A binder for this site on an Rha family transcriptional regulator has to fit a mostly helical surface where positive charges, aromatic rings and small polar groups sit side by side. The chemical problem is to cover the nonpolar parts without burying polar groups that then lack a partner.

Target sequence: MSTDISIRVPKEMATPAEFAEWEGISRGSVYQKIHHGRLAKYMVKKDKNKGRVSLRYLMYKADQVRESLGHSNFRIIVGQ

Starting antibody Fv: VH: QITLKESGPTLVKPTQTLTLTCTFSGFSSDDLTIVFSWIRQPPGKALEWLASIFVDDFKLYNPSLKSRLTVTKDTSKNQVVLTMTNMDPVDTATYYCARSDYASSSYWGQGTLVTVSS VL: DIQMTQSPSSLSTSVGDRVTITCRASQDVDDGLAWYQQKPGKAPKLLIYDATNLASGVASRFSGSGSGTDFTFTISSLQPEDVATYFCQQSYSDHHTFGQGTKLEIK

In silico complex, binder last:
Amino acid sequence: MSTDISIRVPKEMATPAEFAEWEGISRGSVYQKIHHGRLAKYMVKKDKNKGRVSLRYLMYKADQVRESLGHSNFRIIVGQ
Amino acid sequence: QITLKESGPTLVKPTQTLTLTCTFSGFSSDDLTIVFSWIRQPPGKALEWLASIFVDDFKLYNPSLKSRLTVTKDTSKNQVVLTMTNMDPVDTATYYCARSDYASSSYWGQGTLVTVSS
Amino acid sequence: DIQMTQSPSSLSTSVGDRVTITCRASQDVDDGLAWYQQKPGKAPKLLIYDATNLASGVASRFSGSGSGTDFTFTISSLQPEDVATYFCQQSYSDHHTFGQGTKLEIK
């Protein structure tokens, strides 16, 4: 069955600053979400460069849209 | 057995710059959720948050004090450093450093009283 | 800035009594509220995080409830060692703010 819903994301991965910009929230809010474990699912485990934070933004948006719609019938398109 | 200890001068003259060092031990700070904070408490008064520094060096500052505050972290020395410029007698307070590993846990130093007077 | 207003400012009650302290935020802070206990001469100790969750190693007589702007901290049965000042703190915004404190004493 066709879907009429497509969501565009700029990149698959986001820094905290990019996440904040794309979500329209403060950088502080993003770090608070990280601190409270609310973004743990989306955090990359690679910490060889200690202190670097990278978030799976495509995965985050997919989950957000799925929760809002109540189903998975949509697509995520990377790029702007 | 995470421990934190504040060190620095206990007496500062008006207009001088205060530098406080928080030395921590127990665990390496590899967890991306760790936050270090500086909080002060004037005698008999409420707690006042000053600044926080996150694992990737992102910093938040109390807006009313932002022009006077700098927080830095040196993980190789297990230290977080607060610098506060242009001290005034109203800044007399006990200064605490704290570490939070997720919101569910919080570790505080014993605090150091800083008196600002001529 | 989000102001946190605690009520009452002081409270004197008996061992075994139920204690209730409230904290009101000037703006919605979701569940981004913590409760701290501070005994004289000591640093604060975290009791409740995310409004309702008991911190590690904290006695079960302590609890928290609420969300948004209205929050309640409860001690189900006051013990002598609970004499302290209690603070709420919001960290939802970029300016973390504490309530002014509630001083708890035993009659």

Binder residues carry H: (heavy chain) or L: (light chain), target residues have no prefix, and numbering is sequential along each chain. Nothing here is measured in the lab: structures and outcomes are all computed predictions. Each mutant is compared with the template, the best design so far.

## L:Asp94 to Ile

Grafting L:Asp94 to Ile onto the template greatly loosens its predicted grip on the target. This CDR-L3 aspartate hydrogen-bonds to Ser26, which an isoleucine side chain cannot do. Losing that bond is a plausible cause, though the mutant has no reliable modelled placement.

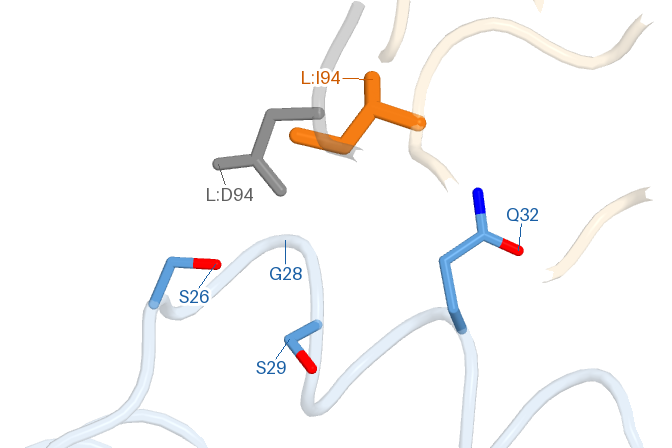
L:Asp94 to Ile near target Ser26, Ser29 and Gln32, with the old side chain gray, the new one orange and target residues blue. In every panel, a dashed line is a polar contact in that particular model; the description keeps to bonds found in a majority of the models.

## H:Tyr102 to Leu

Model output for H:Tyr102 to Leu: essentially unaltered binding. The CDR-H3 tyrosine lies against His36 and Gly37, whereas leucine only grazes His35 and Gly37. The ring's packing therefore seems to bring little net benefit. The template stays as it is.

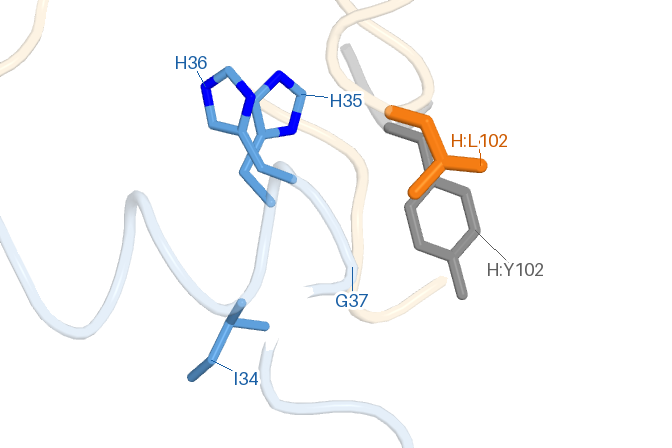
H:Tyr102 to Leu beside target His35, His36 and Gly37.

## L:Asp50 to Ile and L:Tyr92 to Trp

The short version for L:Asp50 to Ile with L:Tyr92 to Trp: likely no change. In CDR-L2, isoleucine trades a hydrogen bond to His36 and a salt bridge with Arg38 for packing against His36. Either ring at L:92, in CDR-L3, just brushes Ser29. The new packing may offset the lost polar contacts, but the two effects cannot be separated, and neither substitution is kept.

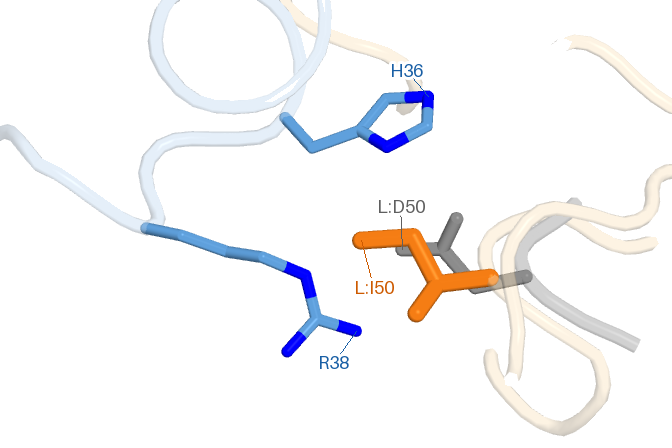
L:Asp50 to Ile with target His36 and Arg38.

## H:Asp56 to Val

The H:Asp56 to Val mutant looks like a large step backward in the prediction. This CDR-H2 aspartate hydrogen-bonds to Tyr31 and rests against Tyr31 and Val53. With valine, no dependable complex emerges. Short and branched near the backbone, it may lose the bond without reaching anything in return.

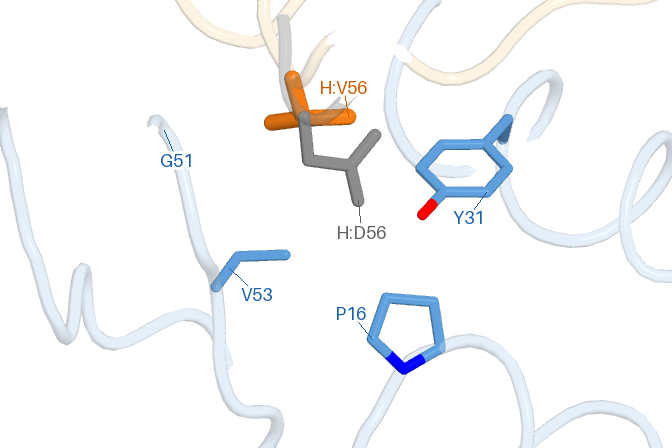
H:Asp56 to Val among target Pro16, Tyr31, Gly51 and Val53.

## H:Phe58 to Asp

Due to H:Phe58 to Asp, the modelled interaction is undermined. The CDR-H2 phenylalanine covers Arg27, Gly28 and Tyr31, while the aspartate mutant cannot be placed with confidence. A negative charge near Arg27 is apparently no replacement for a broad, flat ring.

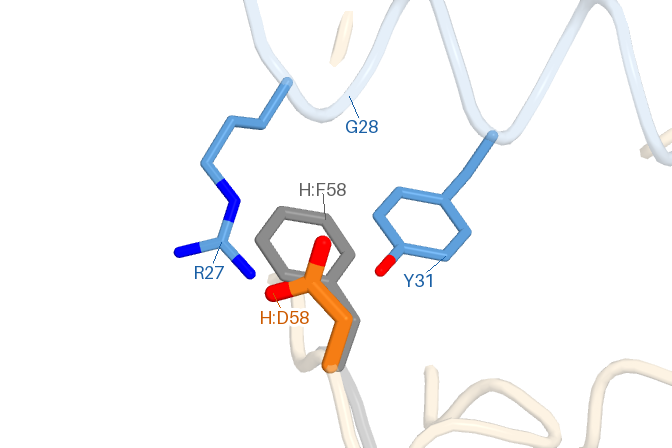
H:Phe58 to Asp, laid onto the template's pose, with target Arg27, Gly28 and Tyr31.

## H:Asp56 to Leu

Where H:Asp56 is changed to Leu, predicted affinity is roughly preserved. The hydrogen bond to Tyr31 goes, but leucine fits against Tyr31, Gly51 and Val53. Elsewhere, H:Phe54 gains contact with Gln32, H:Val55 meets Tyr31, and H:Ser100 hydrogen-bonds to His35. Leucine's longer reach may supply the compensation that valine lacks. The starting design remains the template.

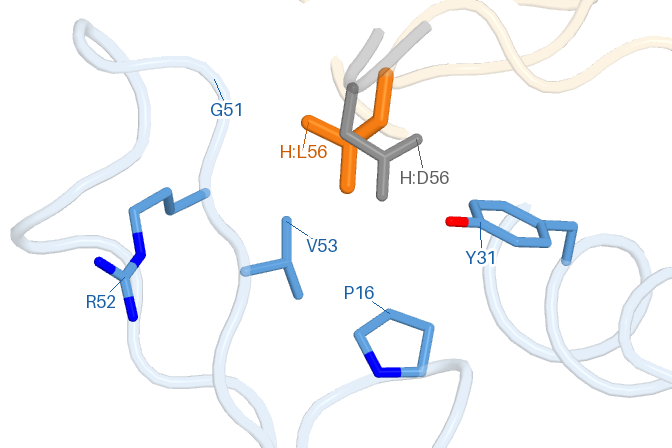
H:Asp56 to Leu near target Tyr31, Gly51, Arg52 and Val53.

## H:Phe54 to Gly and L:Asp50 to Arg

Grafting H:Phe54 to Gly and L:Asp50 to Arg onto the template loosens its computed grip. Glycine removes a CDR-H2 ring that leans on Tyr31, and arginine puts a positive charge where aspartate pairs with Arg38. Lost packing or charge repulsion could be responsible, and the mutant's binding geometry is uncertain.

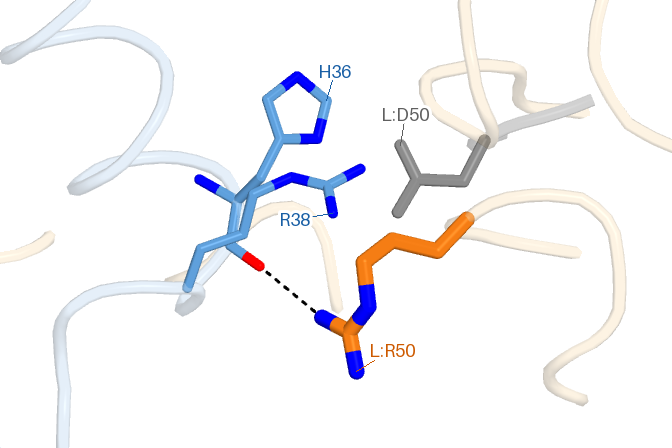
L:Asp50 to Arg beside target His36 and Arg38.

## H:Asp56 to Glu

Model output for H:Asp56 to Glu: greatly improved binding. Glutamate keeps the hydrogen bond to Tyr31 and the packing with Tyr31 and Val53, adding contact with Arg52 and a hydrogen bond to the Val53 backbone. H:Phe54 also gains Gln32, H:Val55 meets Tyr31, and the L:Ser91 backbone bonds to Gln32. One extra methylene seems to provide reach while retaining the polar tip. This mutant becomes the template.

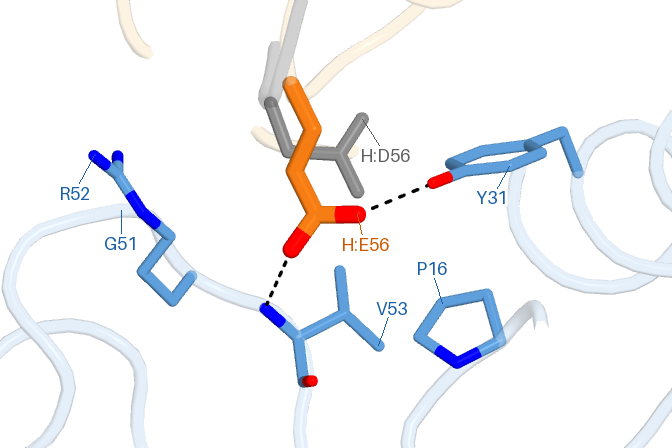
H:Asp56 to Glu with target Tyr31, Arg52 and Val53.

## H:Phe54 to Arg

The short version for H:Phe54 to Arg: likely much worse binding. The template's ring sits against Tyr31 and Gln32, and the arginine mutant yields no trustworthy arrangement. A flexible, charged side chain is probably a poor stand-in for a ring, particularly on a site already rich in arginine.

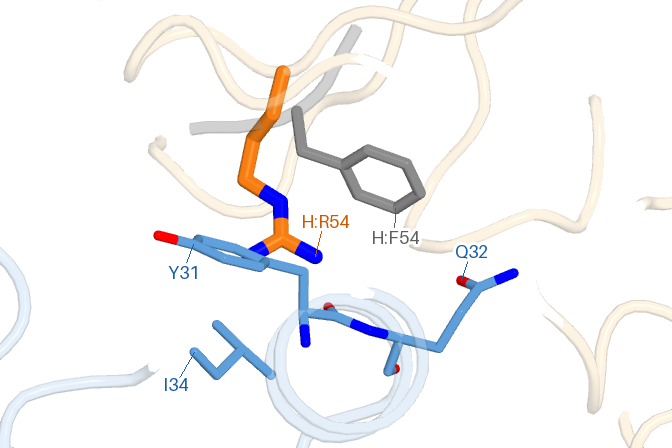
H:Phe54 to Arg, laid onto the template's pose, near target Tyr31, Gln32 and Ile34.

## H:Phe54 to Pro and H:Phe58 to Leu

Honestly, the mutant combining H:Phe54 to Pro and H:Phe58 to Leu looks like a major predicted setback. It removes two rings that together cover Arg27, Gly28, Tyr31 and Gln32, and its position on the target is unresolved. Proline might also distort CDR-H2, but this pair cannot assign blame.

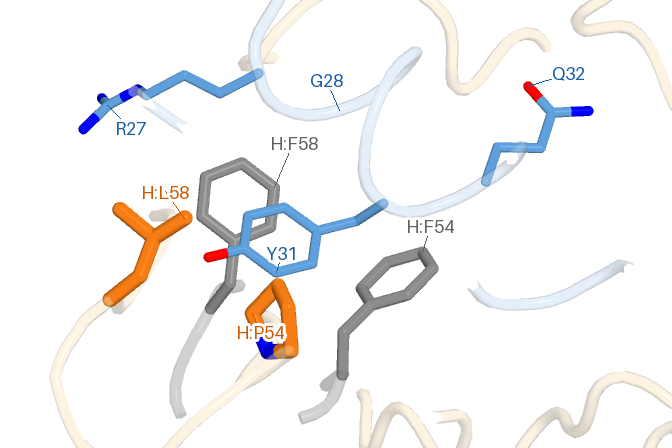
H:Phe54 to Pro and H:Phe58 to Leu with target Arg27, Gly28, Tyr31 and Gln32.

## H:Tyr102 to Gly

Due to H:Tyr102 to Gly, the computed interaction is reinforced. In this template tyrosine only skims His35, as does glycine, and L:His96 loses its hydrogen bond to Gln32. The contacts do not explain the gain. The mutant becomes the template.

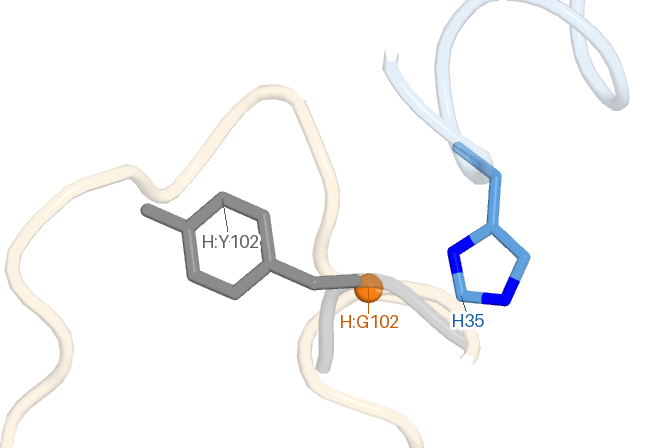
H:Tyr102 to Gly next to target His35.

## H:Gly102 to Leu and L:Gly32 to Trp

Where H:Gly102 to Leu and L:Gly32 to Trp are made together, predicted affinity climbs. Leucine, like glycine, hardly meets His35. In CDR-L1, tryptophan replaces a residue with no steady target contact and spreads across Gln32, Lys33, His36 and Arg38.

Elsewhere, H:Thr33 gains packing with Ile34, and H:Ser100 and the H:Ala103 backbone gain hydrogen bonds to His35. Packing of H:Val55 with Val53 and of H:Glu56 with Tyr31 is lost, as is the L:Ser91 backbone bond to Gln32. The added aromatic surface may help, but neither substitution is tested alone on this template. Both are carried forward.

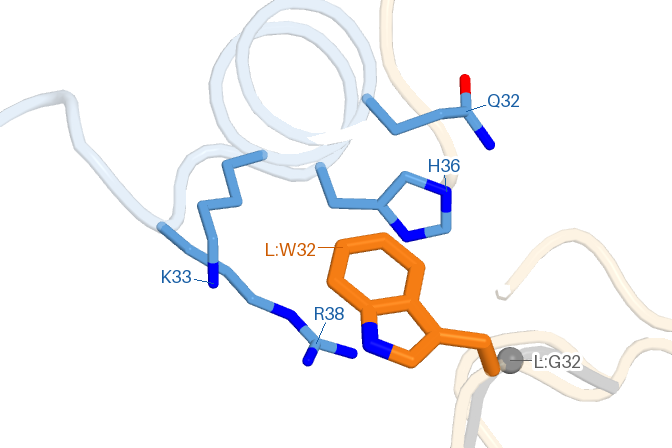
L:Gly32 to Trp with target Gln32, Lys33, His36 and Arg38.

## L:Trp32 to Tyr

Grafting L:Trp32 to Tyr onto the template leaves its expected grip about the same. Tyrosine still covers Gln32 and His36, but not Lys33 or Arg38. The L:Ser91 backbone bond to Gln32 returns, while H:Ala103 stops packing against His35. A smaller ring appears sufficient, though the template keeps tryptophan.

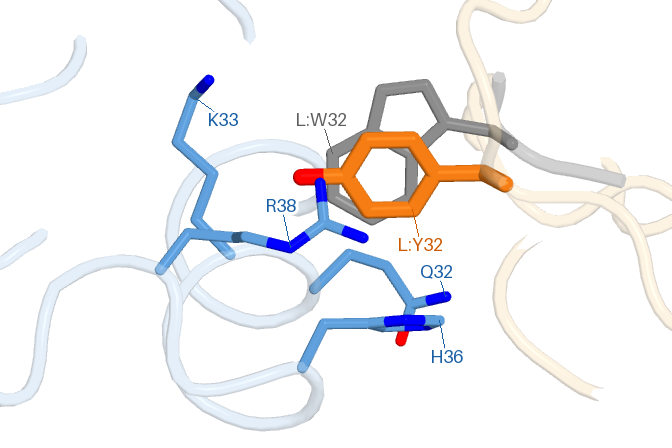
L:Trp32 to Tyr beside target Gln32, Lys33, His36 and Arg38.

## H:Phe58 to Leu

Model output for H:Phe58 to Leu: severely impaired binding. Leucine reaches Arg27 and Tyr31 but misses Gly28, and H:Glu56 loses its packing with Arg52. Since aspartate also fares poorly, the likely requirement is a flat ring lying over the backbone that Gly28 leaves exposed.

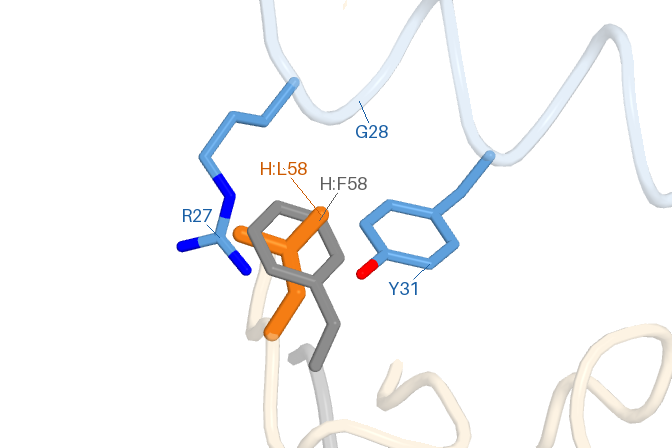
H:Phe58 to Leu near target Arg27, Gly28 and Tyr31.

## H:Ala103 to Pro and L:Trp32 to Tyr

The short version for H:Ala103 to Pro with L:Trp32 to Tyr: likely no change. Proline, which has no amide hydrogen, loses the CDR-H3 backbone bond with His35 but still nestles against His35 and His36. Tyrosine keeps His36 and Arg38 while giving up Gln32 and Lys33. H:Glu56 regains packing with Tyr31 and L:Ser91 its backbone bond to Gln32, perhaps compensating. Neither substitution is kept.

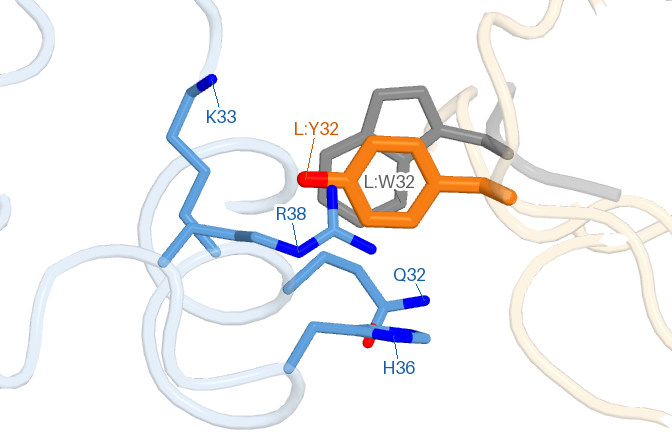
L:Trp32 to Tyr among target Gln32, Lys33, His36 and Arg38.

## The best design

The best design carries H:Asp56 to Glu, H:Tyr102 to Leu and L:Gly32 to Trp. It is predicted to bind far better than the start, with a confidently modelled interface.

Final sequence: VH: QITLKESGPTLVKPTQTLTLTCTFSGFSSDDLTIVFSWIRQPPGKALEWLASIFVEDFKLYNPSLKSRLTVTKDTSKNQVVLTMTNMDPVDTATYYCARSDLASSSYWGQGTLVTVSS VL: DIQMTQSPSSLSTSVGDRVTITCRASQDVDDWLAWYQQKPGKAPKLLIYDATNLASGVASRFSGSGSGTDFTFTISSLQPEDVATYFCQQSYSDHHTFGQGTKLEIK

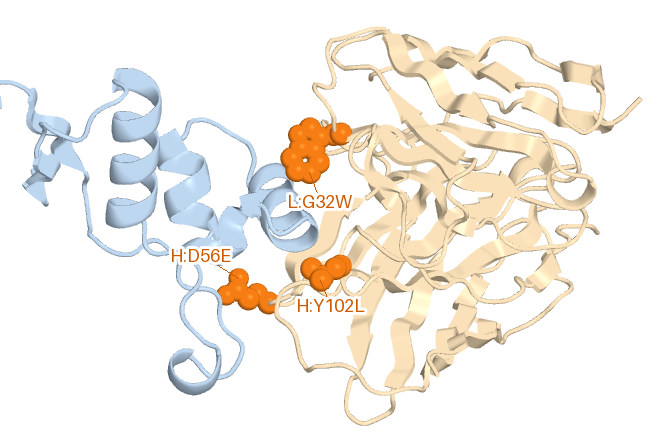
The final complex, with the target pale blue, the binder pale orange and side chains that differ from the start as orange spheres.

## What this target wants

The predictions favor a CDR-H2 that surrounds Tyr31, with phenylalanines at H:54 and H:58 and a glutamate at H:56 that bonds to both Tyr31 and the Val53 backbone. They also favor keeping L:Asp94 as a polar partner for Ser26. Tryptophan and tyrosine serve about equally at L:32, over His36. H:102 needs no ring, and the L:Asp50 salt bridge appears replaceable by packing, on the evidence of one double mutant.

The changes to avoid are removing either CDR-H2 ring, putting a short, branched hydrophobe at H:56 and making L:94 nonpolar. A positive charge at L:50, facing Arg38, is suspect but untested on its own.